Fitting a minibinder to ribosomal protein bS20

How does a small protein hold on to a helical surface crowded with lysines and arginines? Their tips are positively charged, their long stems are greasy, and between them lie exposed leucine, isoleucine and methionine side chains. This is the problem posed by bS20, a protein of the small ribosomal subunit, here from Bacillota. Every structure and change in binding described below is computed rather than measured.

The target sequence is: MANIKSAKKRIKQTQVRTLRNKIRKTMVRTAVRRFEDALNRNDLESAEMALRFCYARLDRAAQKGAIHRNAAARKKSRLTQRLNKLKSASA

The 87-residue starting binder is: SQAEIDAALAKKYLARIKYYIQKLKDLLIENKRQGNKNTPEFKRKRAYYLAQIANTLKEGAEVMTPGLWAQAFEGIDEVEEIINSPN

The predicted pose of the binder on its target:
Amino acid sequence: MANIKSAKKRIKQTQVRTLRNKIRKTMVRTAVRRFEDALNRNDLESAEMALRFCYARLDRAAQKGAIHRNAAARKKSRLTQRLNKLKSASA
Amino acid sequence: SQAEIDAALAKKYLARIKYYIQKLKDLLIENKRQGNKNTPEFKRKRAYYLAQIANTLKEGAEVMTPGLWAQAFEGIDEVEEIINSPN
Repeated sequence: MANIKSAKKRIKQTQVRTLRNKIRKTMVRTAVRRFEDALNRNDLESAEMALRFCYARLDRAAQKGAIHRNAAARKKSRLTQRLNKLKSASA
Repeated sequence: SQAEIDAALAKKYLARIKYYIQKLKDLLIENKRQGNKNTPEFKRKRAYYLAQIANTLKEGAEVMTPGLWAQAFEGIDEVEEIINSPN
């Protein structure tokens, strides 16, 4: 059984970790929205740039435990498929 | 322009985040100075400041830039350092 000081410190650490995880998930969602906006206007250059930001945000969130690695990998794959579809249609 | 409006909003949100981060830091430091009594008032204020930080970040997410996000994380790192440091 953890002593009272250790339990109180762990509760404070959990609250900060929860806040960090919320922030990282918000950053992923924002990057994805910007990617979607670029796709919707058929702006291939902007979509490619936005996808790089999506990868960075997803990798960081997975590294920090805000999302599961498998969920990050699936999301990256699906976003990449959407960009490749646009590139093929534009070729 | 919308870009100028978004930039002004982003600065406003960051300032509010920094304000609540500083309030939280001050609260944590004072609680340690007084021997970590963790009074009900302390716990209520801590919960309030954490909620204000989270809510402000959610409200401002659409206008925040990578540099502004980095500043917010820097402030949260400072809070964590206070929690992790010895009395």

Each variant makes one or two swaps in the working design, meaning the best binder so far.

Do you expect N36Y together with A54K to push the binder's predicted affinity up or down? Down. Binder N36, in a loop, only grazes target K12, and A54, on the binder's second helix, only grazes target L19. The variant cannot be placed reliably on the target, and neither swap can be blamed separately.

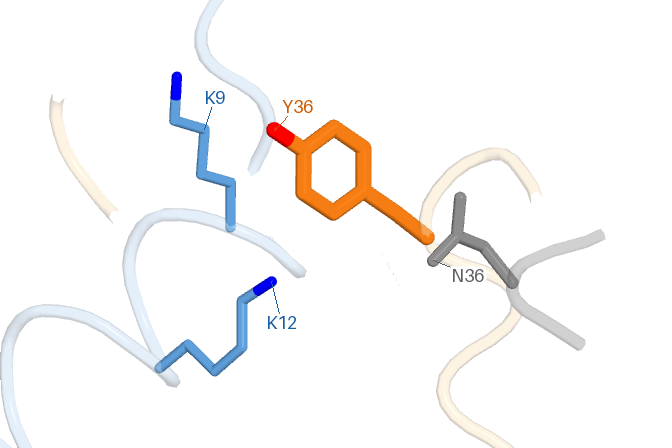
N36Y is shown near target K9 and K12, with the old side chain in gray, the new one in orange and target residues in blue. In every panel, a dashed line is a polar contact in that particular model; the text follows the consensus of the predictions, so the two can differ.

How would you judge E62R: better binder, worse binder, or equivalent? Worse, by prediction. The loop glutamate rests against target R33 and forms a salt bridge with it. No dependable pose emerges for the variant, but reversing the charge plausibly turns attraction into repulsion.

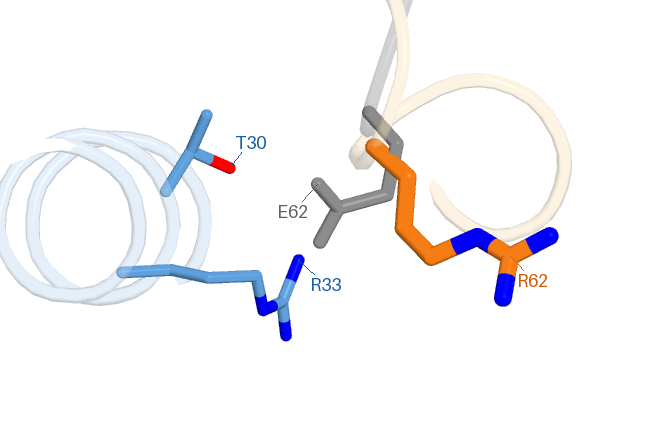
E62R is shown with target T30 and R33.

Does the L57Y variant retain less affinity than the working design? Yes, it is predicted to retain less. Binder L57, on the second helix, lies against target I23. A tyrosine ring may be too bulky for that space, although the modelled complex is too uncertain to show it.

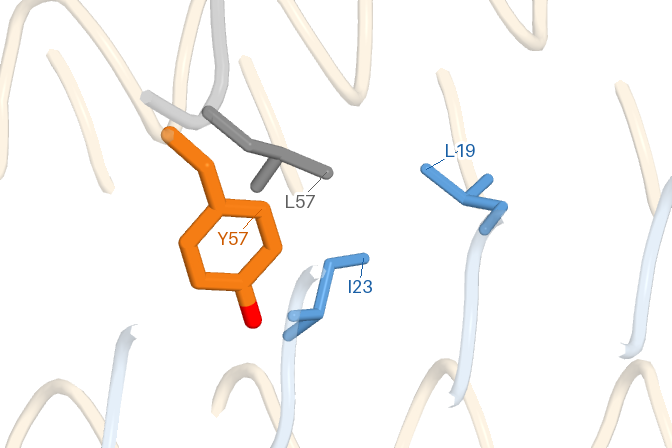
L57Y is shown with target L19 and I23.

Would F73K compromise the binder's hold? Yes, the computed hold weakens. From the third helix, binder F73 covers target I23, R24 and M27. Where the lysine would sit is unclear, but it probably gives up that nonpolar cover while bringing positive charge to a positive surface.

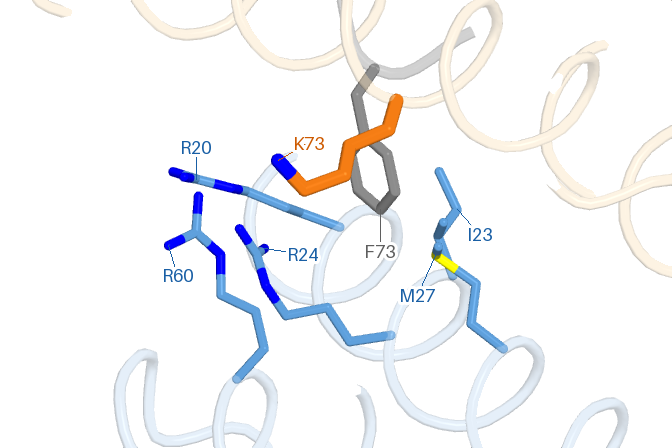
F73K is shown with target R20, I23, R24, M27 and R60.

Which way does A61N move the predicted affinity? Down. The alanine, at the end of the binder's second helix, lightly brushes target T26 and T30. A larger, polar amide may be hard to accommodate there, though there is no trustworthy structure to confirm this.

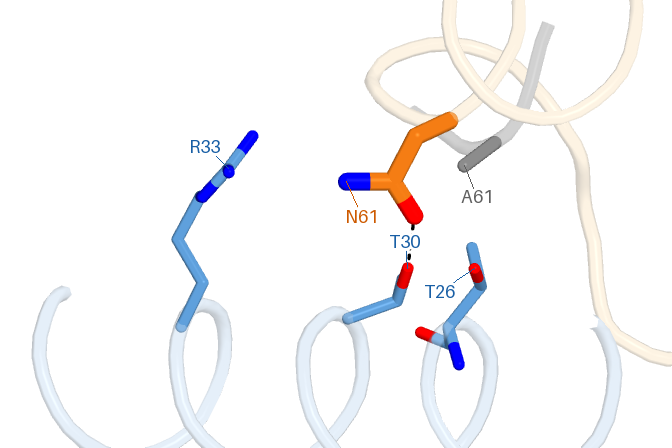
A61N is shown with target T26, T30 and R33.

Consider I76L: is the binder better, worse, or equivalent? It is predicted to be worse. Binder I76, on the third helix, nestles against target L19, R20 and I23, whereas the leucine variant finds no convincing placement. The two side chains are equal in size and similarly greasy, so the position of the branch seems to matter.

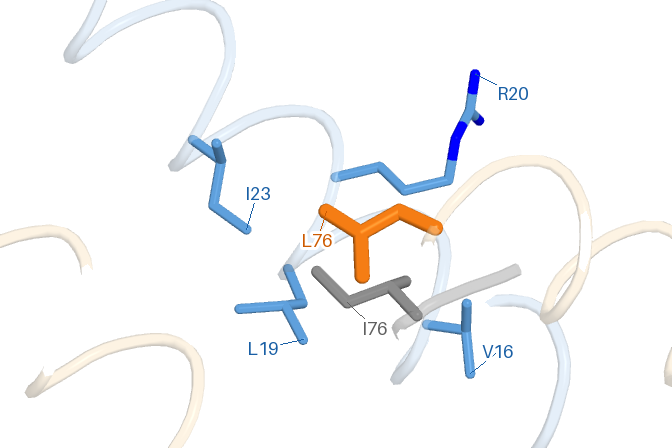
I76L is shown with target V16, L19, R20 and I23.

Does P66D leave the binder with less affinity? No, it is predicted to hold far more. The proline, early in the binder's third helix, hardly reaches target R57, while the aspartate forms a salt bridge with it. Elsewhere, binder N36 gains a backbone hydrogen bond with target K8. The new charge pair is the likeliest explanation, and P66D enters the working design.

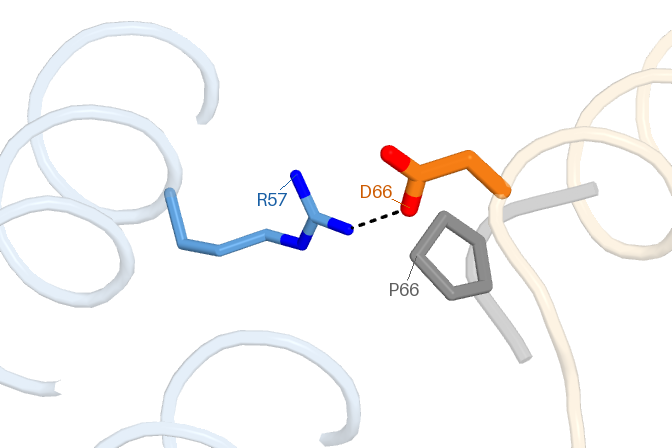
P66D is shown with target R57.

Is N36M likely to loosen the binder's grip? Yes, a looser grip is expected. Methionine loses the backbone hydrogen bond with target K8 and only skims target K12, while binder L28 and F42 stop leaning on that same K12. The loop may sit better with a short, polar side chain.

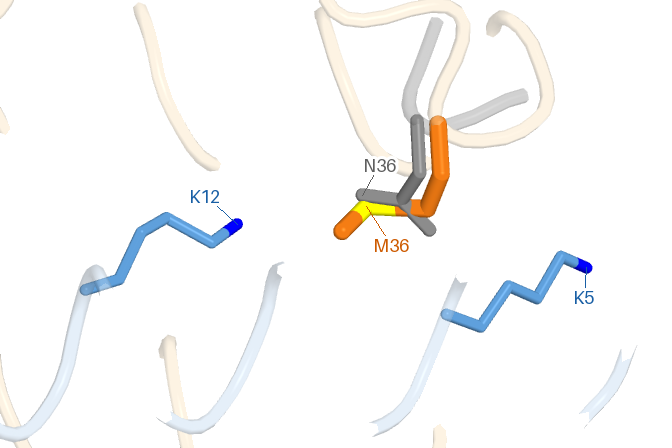
N36M is shown with target K5 and K12.

What is your guess for F42Y with E62D, affinity up or down? Up, in the prediction. The shorter aspartate keeps the salt bridge to target R33 and the backbone hydrogen bond with target R34, but loses the salt bridge to the latter. On the second helix, Y42 meets target K12 more lightly than phenylalanine does. Binder R46 shifts its packing from target Q15 to K12, and binder L28 and N36 lose their contacts with target K12 and K8, respectively. These mixed changes do not explain the gain or single out either swap. Both are carried forward.

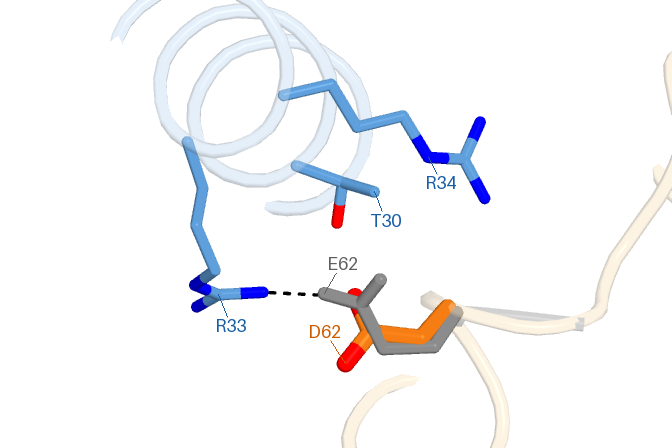
E62D is shown with target T30, R33 and R34.

Does I76Q make a better, worse, or equivalent binder? A far worse one, as computed. In the working design, I76 presses on target L19 and R20, and the glutamine variant has no reliable pose. Since leucine also falls short, this position appears to need both the nonpolar character and the shape of isoleucine.

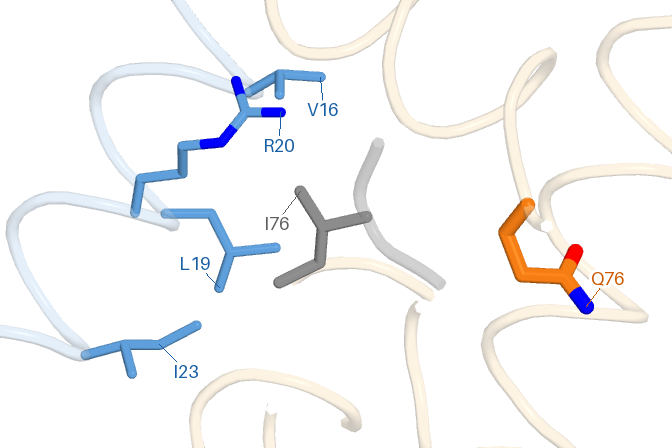
I76Q is laid onto the earlier design's pose, with target V16, L19, R20 and I23.

Does the F73L variant keep less affinity than the working design? Yes, far less is predicted. The phenylalanine ring spans target R20, I23, R24 and M27, of which leucine reaches only I23. Binder W69 gains contact with target T26, and binder I83 with target V16, without making up the loss. Being greasy is apparently not enough without the breadth of the ring.

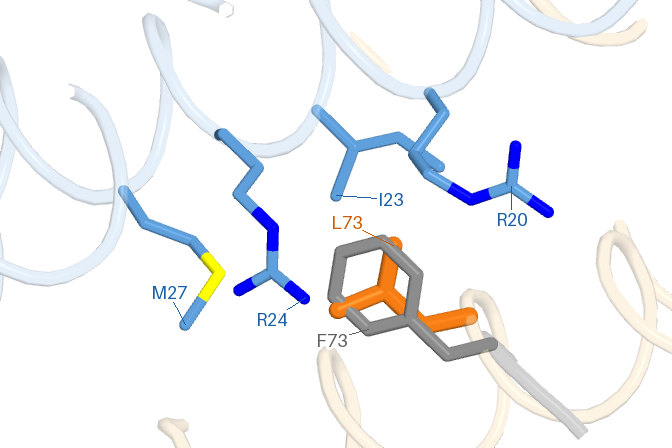
F73L is shown with target R20, I23, R24 and M27.

Would D62P with V63A compromise the hold? Probably not, as the predicted hold stays about the same. Proline keeps the backbone hydrogen bond with target R34 but loses the salt bridge to target R33, and alanine gives up valine's faint touch on target R34. A stiffer loop might offset the lost charge pair, but the swaps are not tested apart. Neither is kept.

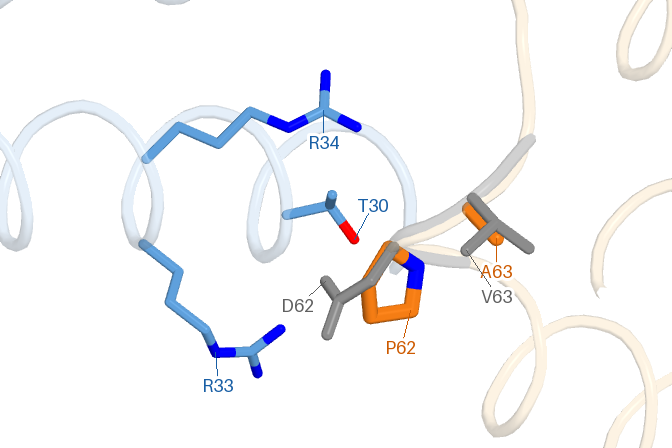
D62P and V63A are shown with target T30, R33 and R34.

Would you say V63R raises or lowers affinity? It lowers the predicted affinity. The loop valine scarcely meets target R34, and arginine makes no lasting contact. The contacts explain little, though extra positive charge near a positive target may be unfavorable.

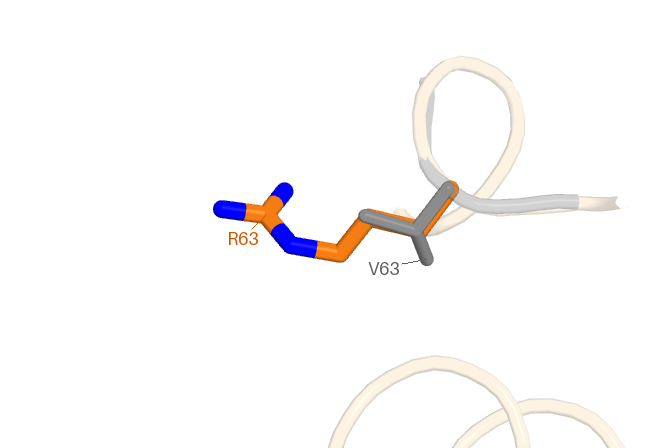
V63R is shown, with no target residue close enough to be drawn.

Weigh up L57A: better binder, worse binder, or equivalent? Far better, by prediction. Alanine still rests on target I23, as leucine does, so the contacts alone do not account for the gain. Given the loss with tyrosine, a reasonable inference is that a small side chain lets the helices settle together more comfortably. L57A joins the working design.

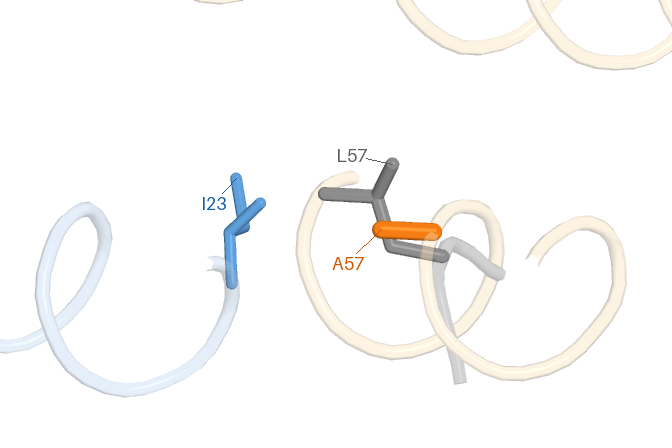
L57A is shown with target I23.

Does A54L cost the binder any affinity? No, it is expected to retain about the same. Leucine turns alanine's glancing contact with target L19 and K22 into real packing, but binder L50 loses its own packing on target L19. The gain and loss may cancel, and alanine stays.

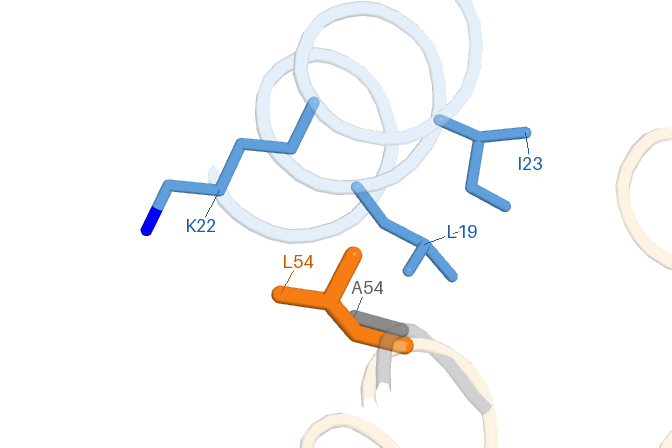
A54L is shown with target L19, K22 and I23.

Would A57I with D62A weaken the hold? Yes, the modelled hold is far weaker. Isoleucine reaches target K22 as well as I23, and binder A54 also settles against that lysine, but binder F73 loses target M27. Meanwhile, A62 gives up both the salt bridge to target R33 and the backbone hydrogen bond with target R34. Renewed bulk, a detached loop, or both could be responsible.

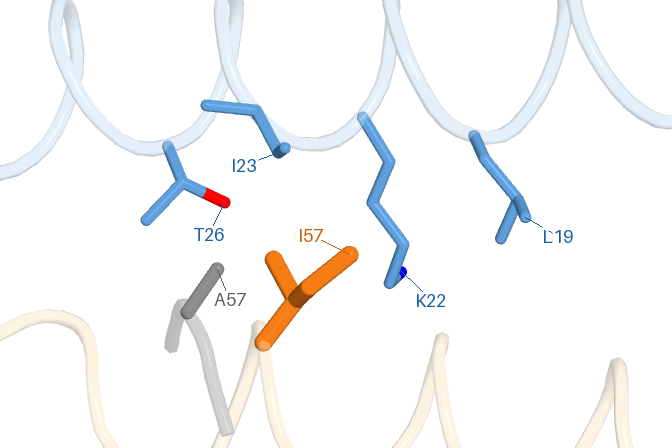
A57I is shown with target L19, K22, I23 and T26.

In your view, does S85Q push predicted affinity up or down? Neither direction, it seems. The serine, in the binder's tail, only brushes target K9, and glutamine finds no steady partner, so there is probably little to gain or lose. The working design is unchanged.

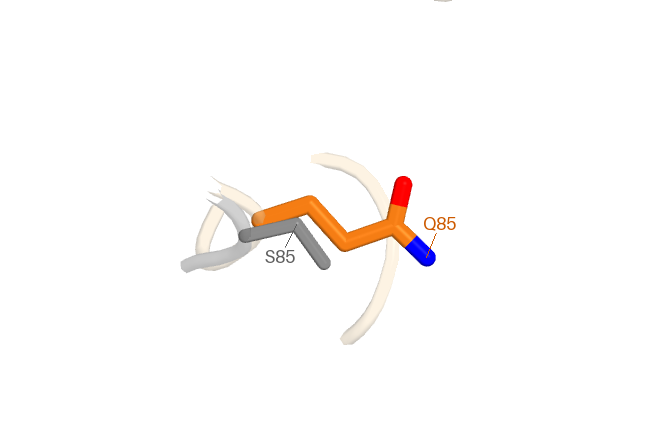
S85Q is shown, with no target residue near enough to be drawn.

How do you rate A61H: better, worse, or equivalent? The predicted binding is worse. Binder A61 now sits against target T30. Histidine forms a hydrogen bond with that threonine and leans on target T26, but binder D62 loses its salt bridge to target R33. As with asparagine, the larger side chain may crowd a close approach, despite the new contacts.

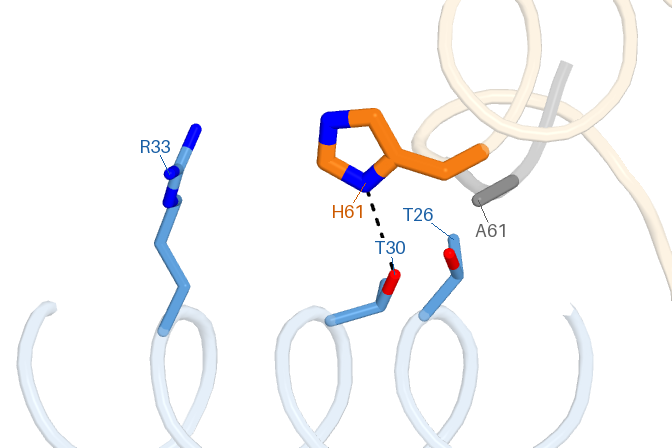
A61H is shown with target T26, T30 and R33.

Does the I53V variant retain less affinity than the working design? No, about the same is predicted. Both side chains reach from the second helix to target L19, so isoleucine's extra carbon seems to add little. The swap is not carried forward.

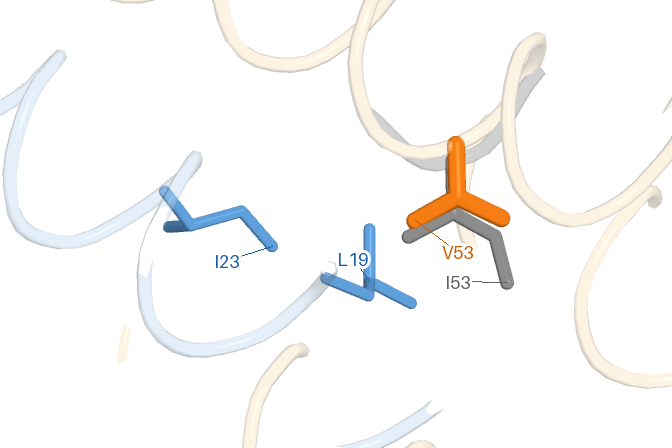
I53V is shown with target L19 and I23.

The best design overall carries F42Y, L57A, E62D and P66D, and is predicted to bind far better than the start, with a confidently modelled interface.

Its sequence is: SQAEIDAALAKKYLARIKYYIQKLKDLLIENKRQGNKNTPEYKRKRAYYLAQIANTAKEGADVMTDGLWAQAFEGIDEVEEIINSPN

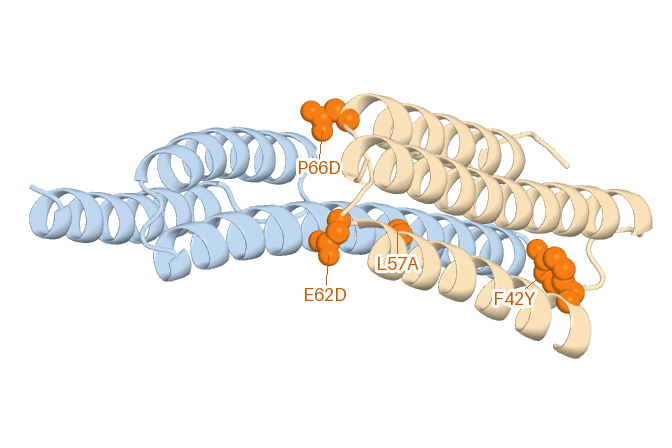
The whole final complex is shown with the target in pale blue, the binder in pale orange and the side chains that differ from the start as orange spheres.

For this target, the predictions favor a closely fitted nonpolar core. On the binder's third helix, that means a broad aromatic ring at 73 across target R20, I23, R24 and M27, and isoleucine at 76 against target L19 and R20. On the second helix, it means small alanines at 57 and 61, facing target I23 and T30, with more freedom at binder positions 53 and 54. Binder L50 and W69 also line this core, although no variant tests them.

Around the core, the predictions favor acidic side chains facing arginines, most clearly binder D66 opposite target R57. Binder D77 and E80, also untested, pair with target R20. Binder D62 pairs with target R33, though a proline variant that keeps the backbone hydrogen bond with target R34 does about as well. The changes to avoid in the binder are positive charge at 62, 63 or 73, bulk at 57 or 61, methionine in place of N36, and even the seemingly mild substitution of leucine at 73 or 76.